# A nanobody interface on a helical face of thioredoxin

An exposed phenylalanine marks the site studied here on thioredoxin from Hyphomicrobium. It lies near the start of a helix that continues through a glycine and a methionine to two glutamates, so a binder meets both hydrophobic and acidic surface.

Target sequence: MLALASNAQAAELIMVRQTGCSWCALWDREIGPIYPVSDEGRFAPLRHIDLRAPLPSFITKPVTVTPTFILVEDDREIGRITGYPGETFFWGMLSEIFELSSFGQNKPS

Starting nanobody (VHH): QVQLVESGGGLVQAGGSLRLSCAASGSISGFLTIGWYRQAPGKQRELVAAIFRRRGTGYADSVKGRFTLSRDNAKNTVYLQMNSLKPEDTAVYYCNVMALDEYWGQGTQVTVSS

In silico complex, binder last:
Amino acid sequence: MLALASNAQAAELIMVRQTGCSWCALWDREIGPIYPVSDEGRFAPLRHIDLRAPLPSFITKPVTVTPTFILVEDDREIGRITGYPGETFFWGMLSEIFELSSFGQNKPS
Amino acid sequence: QVQLVESGGGLVQAGGSLRLSCAASGSISGFLTIGWYRQAPGKQRELVAAIFRRRGTGYADSVKGRFTLSRDNAKNTVYLQMNSLKPEDTAVYYCNVMALDEYWGQGTQVTVSS
Repeated sequence: MLALASNAQAAELIMVRQTGCSWCALWDREIGPIYPVSDEGRFAPLRHIDLRAPLPSFITKPVTVTPTFILVEDDREIGRITGYPGETFFWGMLSEIFELSSFGQNKPS
Repeated sequence: QVQLVESGGGLVQAGGSLRLSCAASGSISGFLTIGWYRQAPGKQRELVAAIFRRRGTGYADSVKGRFTLSRDNAKNTVYLQMNSLKPEDTAVYYCNVMALDEYWGQGTQVTVSS
């Protein structure tokens, strides 16, 4: 049933966030409704992790800013975006790190 | 490993200009993003200008038309030309390069007096 989906869902976008984070709230308003239906969001579903919770062990660089977005694929950190730089910069940065993953090699249309 | 060293900050009167430089100790030709962030006291660090490897150069609305980001590949250096400076531009400015890893300079202070 999900064999193809497990190959397609080997990647995630981790959003590290915390209660009271105004930049997280801004991201939720500006990007949140769009991300799940974007090509990026279908490739790497969003996963929220609280700043105080442990990150997956393969993520060795600490997170000190919320929000921080970490693209992971096959238990490796591919790239990250520290902070929310606004809608225009966010999509540009996201595109750059996604090109480093299998998304960039065989981009689904 | 890449080290980034910013220079060119200082005190300037409103309406004035400064040019910030960011010299890289190693090749940054493999970059994904090169940018300038700024952080005013008590505020979050914000991106003001960035070069994307695949998408060109972008600017925050607050600096668009006043700041120009450029690059000299021969000198392995990135520049931020800041014109028509305002007191609101007062901050520590940090050079950032995102490649396989992320690199930050130590920052250079820009103070714009009224």

Residues are numbered sequentially along each chain, not by an antibody scheme. Every structure and effect described is computed, and none has been confirmed by experiment.

In the starting design, the nanobody's L47, A50 and F52 gather around that phenylalanine, target F89. The CDR2 arginines R53, R54 and R55 reach the stretch of helix bearing target S95, E96 and E99. L32 in CDR1 rests against target E96 and L100, and framework Q44 hydrogen-bonds to target W23. Each candidate makes one change to the parent, meaning the best design so far, and is compared with it.

## CDR2 against the target helix

F52I may render the binder less potent than the parent at binding the target, according to the prediction. The original ring in CDR2 lies across target F89, G92, M93 and E96, whereas the isoleucine candidate cannot be placed reliably. Glycine leaves a shallow opening on a helix, which a flat ring plausibly covers better than a short, branched side chain.

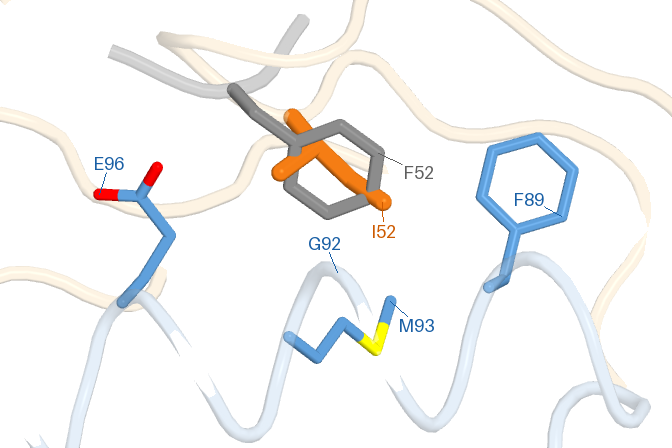
F52I beside target F89, G92, M93 and E96, with the old side chain in gray, the new one in orange and target residues in blue. Each close-up shows one of several predicted models, with close polar atoms joined by dashes; only those that persist from model to model count as bonds in the text.

The predicted interface for R54K is likely worse than the parent's. The CDR2 arginine lies against target E96 and E99 and makes a backbone hydrogen bond to E96. With lysine, no dependable binding arrangement emerges. Both residues are positive, so charge alone seems insufficient, and arginine's longer reach or broad guanidinium group may matter.

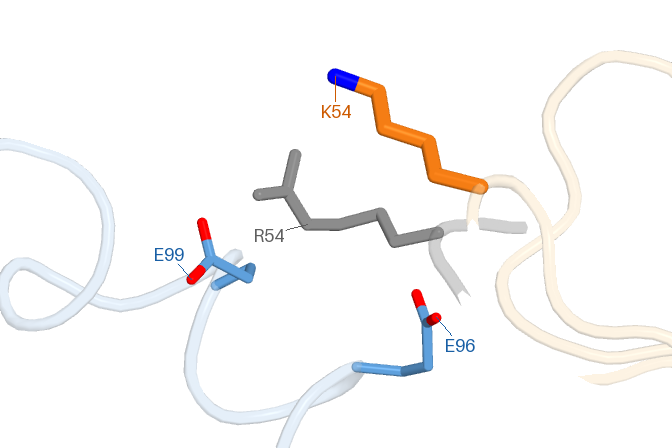
R54K laid onto the earlier design's pose, near target E96 and E99.

Predicted affinity for the F52R variant goes down sharply. The phenylalanine's seat over target F89, G92 and M93 gives way to an uncertain pose. Although acidic target E96 is close, most of this patch is nonpolar and probably a poor home for a charge.

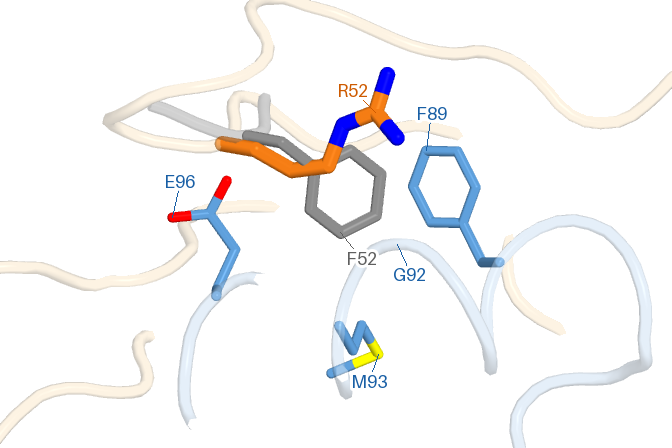
F52R with target F89, G92, M93 and E96.

The F52Y change seems to help predicted binding greatly, and this candidate becomes the parent. Tyrosine keeps the ring against target G92, M93 and E96, and its contact with target F89 becomes a hydrogen bond to the backbone. Elsewhere, binder R54 gains a salt bridge with target E96, and framework A60 settles against target F89. The hydroxyl appears to add a polar anchor while preserving the aromatic fit, though the benefit may be shared among these contacts.

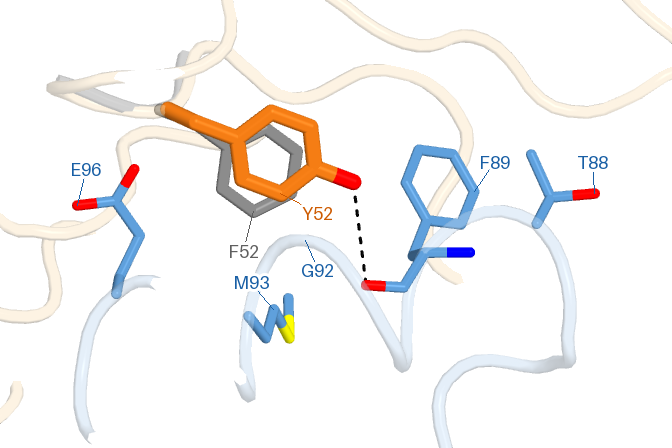
F52Y among target T88, F89, G92, M93 and E96.

## The flanks near target L100, K61 and E99

Adding L32F to the binder should make predicted binding much weaker. In the parent, this CDR1 leucine rests only on target L100. Phenylalanine also reaches target E96 and I97, and binder D101 gains a salt bridge with target K61. These added contacts do not explain the loss, and they show that touching more of the target need not improve a design.

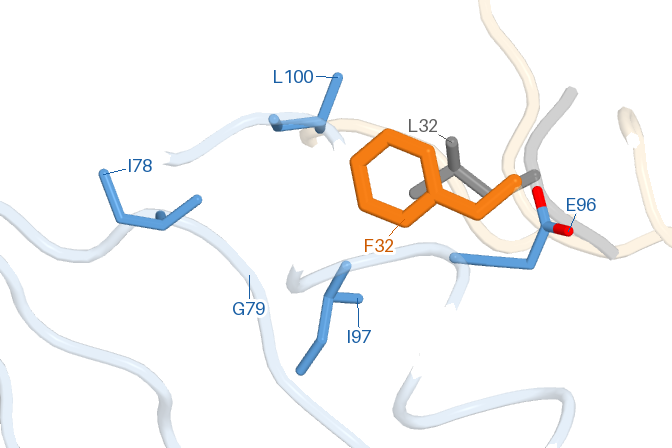
L32F with target I78, G79, E96, I97 and L100.

D101G may leave the binder far less potent than the parent in modelled binding. The CDR3 aspartate only grazes target K61, yet the glycine candidate has no well-defined position on the target. So slight a contact hardly accounts for the effect. Lost attraction to the lysine or a more flexible loop could contribute.

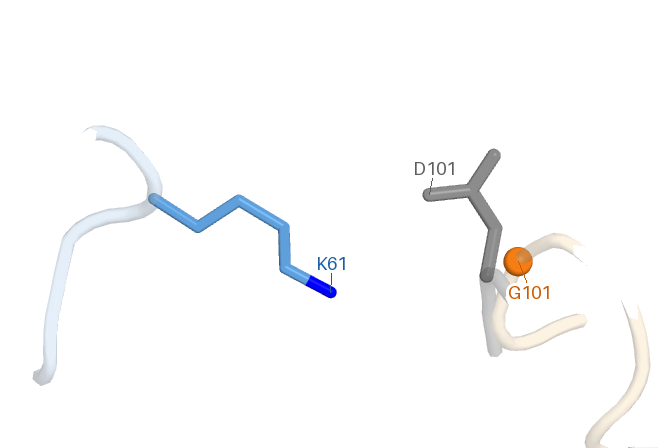
D101G laid onto the earlier design's pose, beside target K61.

With L32D, the computed interface is likely far worse than the parent's. Leucine offers a nonpolar partner to target L100, while aspartate yields no reliable pose. A carboxylate is probably ill suited both to that hydrophobic neighbour and to the negative charge of target E96 nearby.

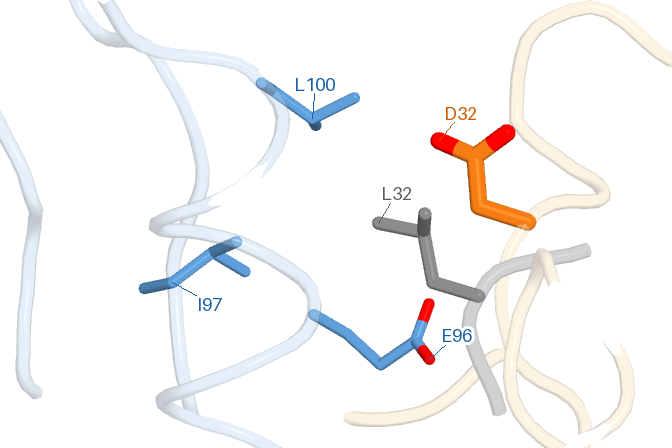
L32D near target E96, I97 and L100.

Predicted affinity for the R54L variant goes down. Leucine retains the backbone hydrogen bond to target E96 and still lies against target E96 and E99, but it cannot form the salt bridge. This suggests that arginine's charged tip contributes something beyond the packing of its hydrocarbon stem.

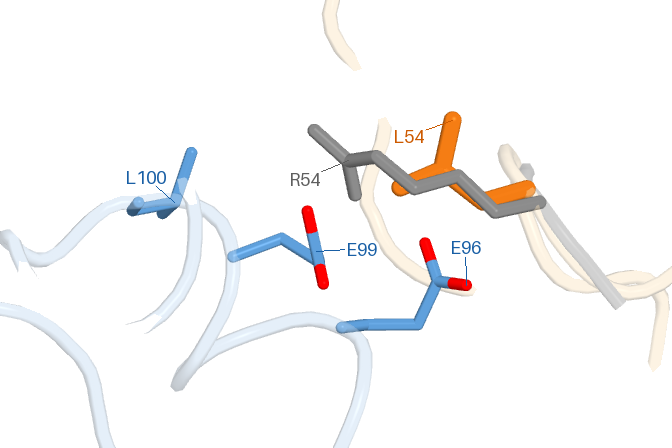
R54L beside target E96, E99 and L100.

The L32I change seems to hurt modelled binding. Isoleucine spreads the contact from target L100 alone to E96 and I97 as well. However, binder R54 loses its salt bridge with target E96, and binder A60 loses contact with target F89. Branching closer to the backbone may shift how the nanobody sits, even when size and hydrophobicity are conserved.

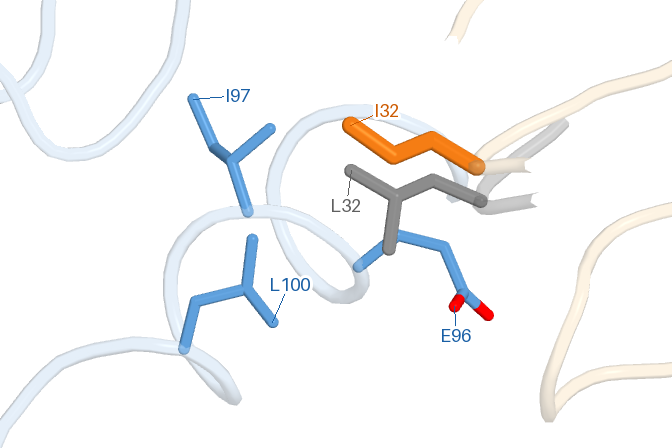
L32I with target E96, I97 and L100.

Introducing L32K is expected to make binding much weaker. The leucine's contact with target L100 is replaced by a complex that cannot be modelled with confidence. Lysine might seem a match for the nearby target glutamates, but both charges have now fared badly here, which points to a need for a nonpolar side chain of a particular shape.

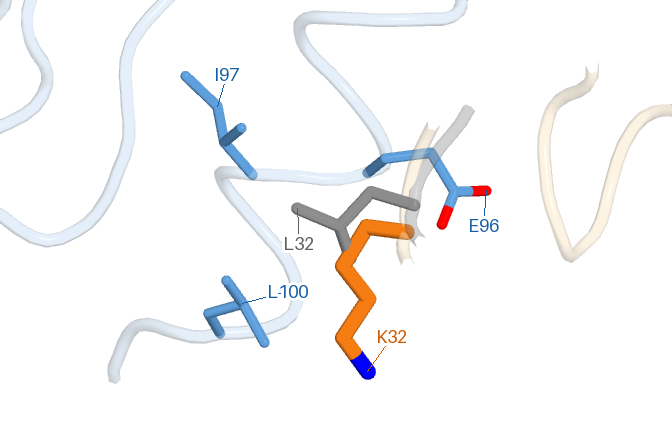
L32K alongside target E96, I97 and L100.

R54I may render the binder far less potent than the parent in predicted binding. Like leucine, isoleucine keeps the backbone hydrogen bond and the packing on target E96 and E99 while giving up the salt bridge. A new backbone hydrogen bond from binder R55 to target E96 does not compensate. The contacts leave unexplained why isoleucine costs more than leucine.

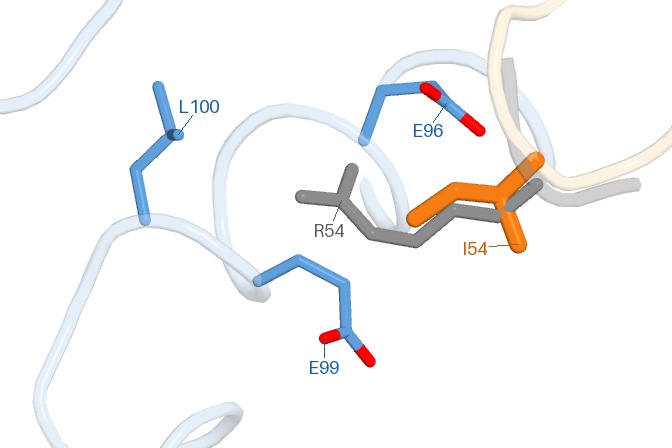
R54I near target E96, E99 and L100.

## Aromatic and charged positions in CDR2 and CDR3

The modelled interface for Y52E is likely far worse than the parent's. Tyrosine covers target G92, M93 and E96 and hydrogen-bonds to the backbone of target F89, whereas the glutamate candidate finds no convincing placement. The change removes the ring and puts a negative charge near target E96, and both are probably unfavorable.

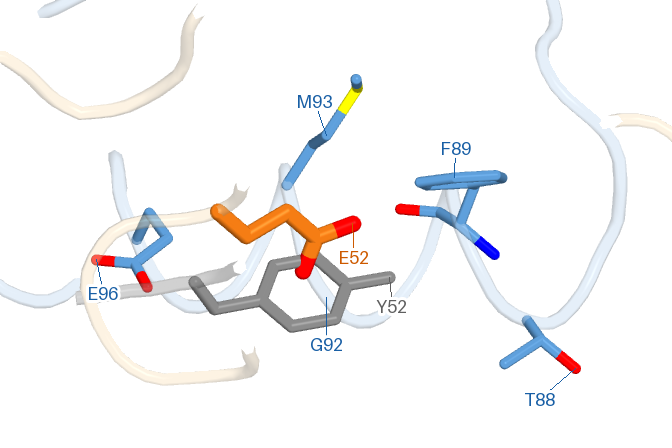
Y52E among target T88, F89, G92, M93 and E96.

Predicted affinity for the Y52V variant falls steeply. Valine has neither the hydroxyl that bonds to target F89 nor the breadth of the ring over target G92 and M93, and its pose is uncertain. As with isoleucine earlier, a compact hydrophobic side chain seems too short for this position.

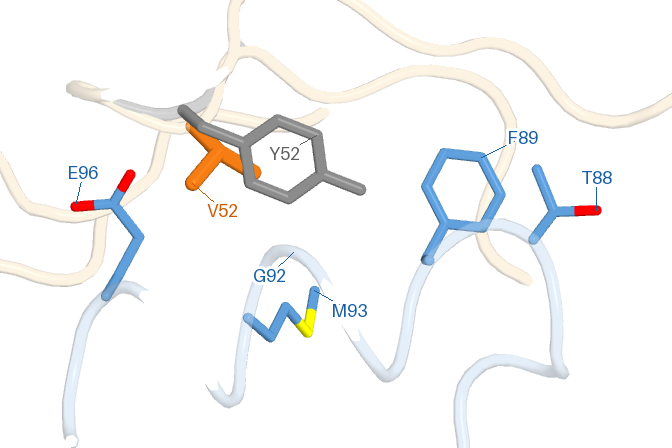
Y52V laid onto the earlier design's pose, with target T88, F89, G92, M93 and E96.

The Y52L change seems to hurt computed binding badly. Leucine reaches farther than valine, but it too gives no trustworthy arrangement in place of tyrosine's contacts along the helix. With three aliphatic residues faring poorly, the likely requirement is a flat aromatic surface and not simply hydrophobicity.

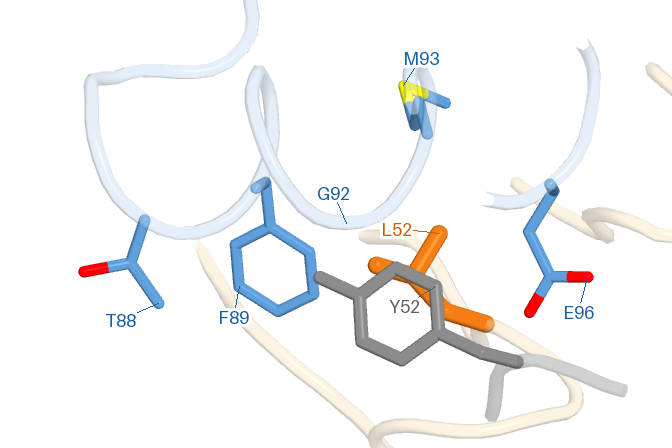
Y52L beside target T88, F89, G92, M93 and E96.

Adding R54A to the binder should make modelled binding much weaker. Alanine keeps the backbone hydrogen bond to target E96 but loses both the salt bridge and the packing against target E96 and E99. The backbone bond survives in the leucine, isoleucine and alanine candidates alike, so the parent's advantage probably lies in the arginine side chain.

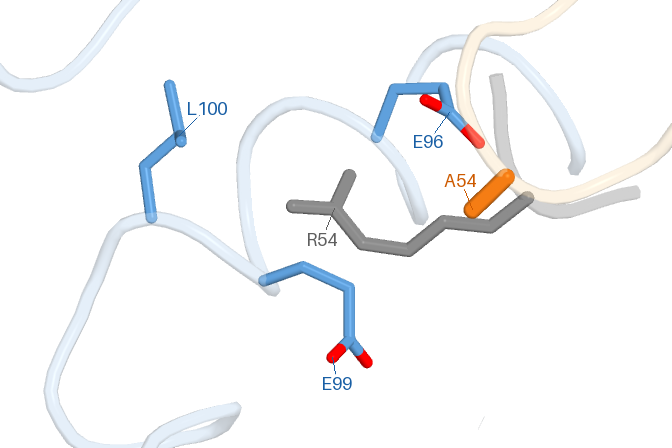
R54A with target E96, E99 and L100.

D101L may make the binder less potent than the parent, as predicted binding declines. The aspartate's faint contact with target K61 disappears, and leucine finds no consistent partner on the target. Leucine and glycine both remove the negative charge, so a loose attraction to the lysine may be useful. The larger penalty for glycine could reflect added loop flexibility, although the contacts cannot establish this.

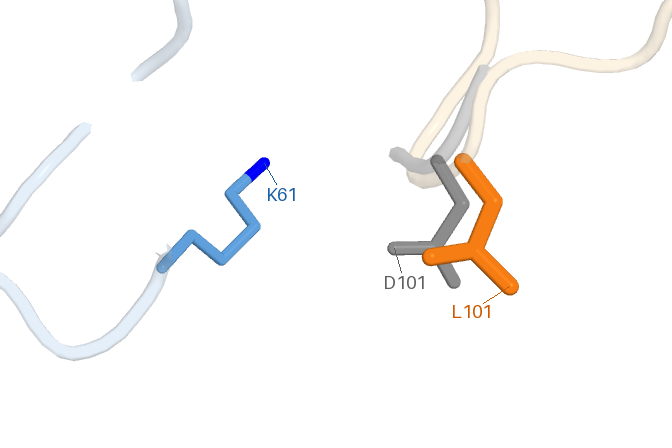
D101L near target K61.

## The surroundings of target F89, M93 and E96

The predicted interface for G58D is likely better than the parent's, and the change is carried forward alongside F52Y. Glycine at this CDR2 position only brushes target F89, while aspartate lies against both target T88 and F89. Binder T33 also comes into contact with target M93, although binder Y52 loses its hydrogen bond to the target F89 backbone. The gain plausibly comes from placing a side chain where there was none. No salt bridge appears, so the value of the charge itself is unclear.

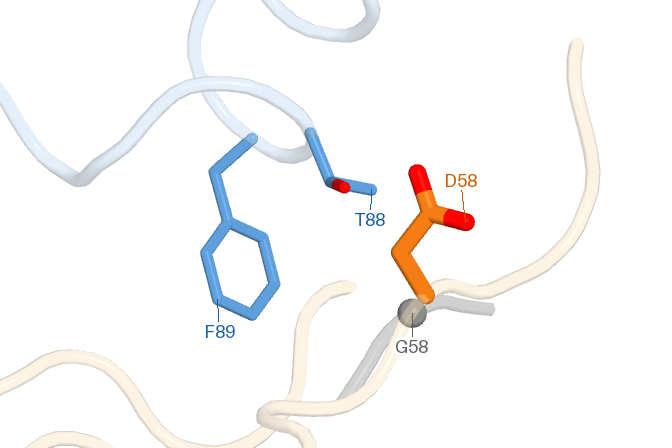
G58D beside target T88 and F89.

Predicted affinity for the T33V variant goes up, making it the new parent. Threonine and valine are similar in shape, and both contact target M93 from this CDR1 position. Valine replaces a hydroxyl with a methyl group, which probably suits the nonpolar methionine better. Binder M98 in CDR3 now also meets target M93, extending the hydrophobic cluster around it.

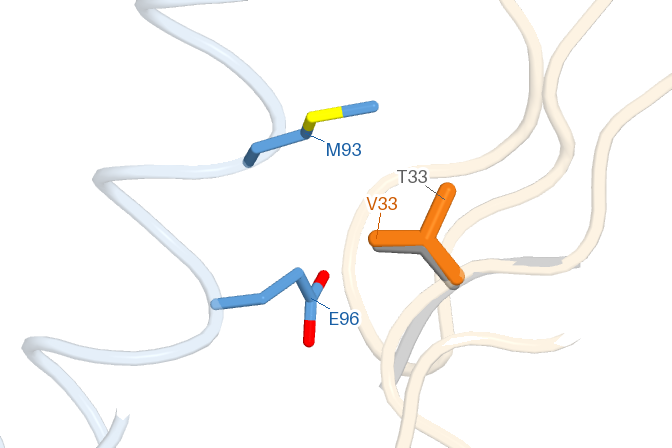
T33V with target M93 and E96.

The R53N change seems to do essentially nothing to predicted binding, and the parent is retained. Arginine and asparagine each make only glancing contact with target E96. Unlike its CDR2 neighbour R54, this arginine appears to contribute little, so nearness to an acidic patch does not by itself make a positive charge important.

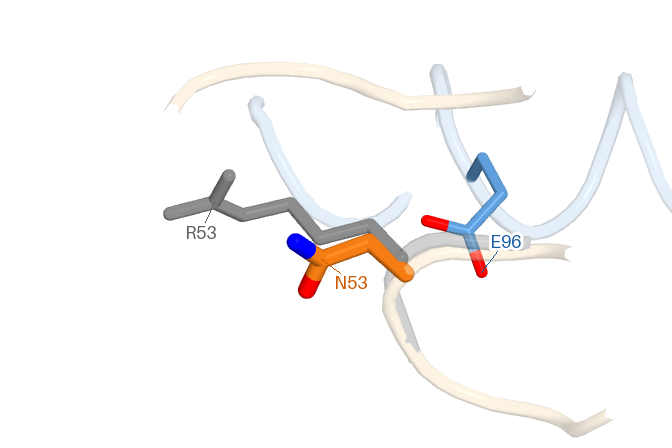
R53N near target E96.

## The interface as a whole

The best design overall is T33V/F52Y/G58D. It is predicted to bind far better than the starting nanobody, and its interface is modelled with confidence.

Final sequence: QVQLVESGGGLVQAGGSLRLSCAASGSISGFLVIGWYRQAPGKQRELVAAIYRRRGTDYADSVKGRFTLSRDNAKNTVYLQMNSLKPEDTAVYYCNVMALDEYWGQGTQVTVSS

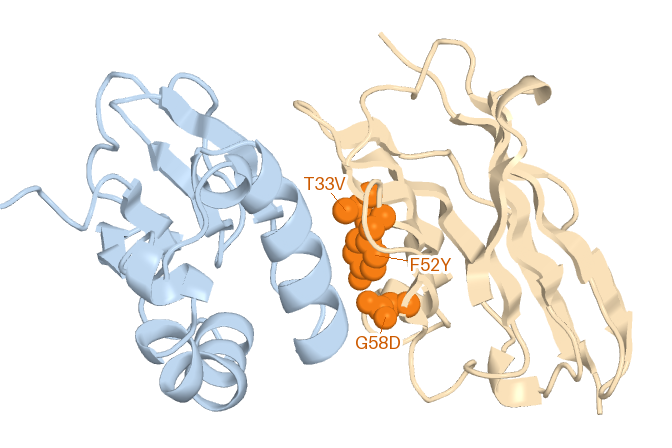
The final complex, with the target in pale blue, the binder in pale orange and the side chains that differ from the start as orange spheres.

Target F89 and M93 form the hydrophobic centre of the site. Binder L47, A50, D58 and A60 surround the phenylalanine, while binder V33, Y52 and M98 meet the methionine. Along the helix, binder R55 contacts target S95, binder R54 contacts target E96 and E99, and binder L32 contacts target L100. At the margins, binder Q44 and L47 rest on target W23 and P85 respectively, and the binder's own L100 makes a backbone hydrogen bond to target K61. Neither the tyrosine hydrogen bond nor the R54 salt bridge that arrives with F52Y appears in the final model, so explanations based on those bonds remain tentative.

For this target, the predictions favor an aromatic ring at binder position 52, preferably tyrosine, lying over target G92 and M93. They favor nonpolar valine over threonine at binder position 33, and aspartate over glycine at position 58, where a side chain can reach target T88 and F89. Among the residues tried in the binder, they prefer leucine at 32, arginine at 54 and aspartate at 101, while position 53 accepts asparagine as readily as arginine. They disfavor aliphatic or charged residues at 52, charge or altered shape at 32, lysine or nonpolar residues at 54, and glycine or leucine at 101.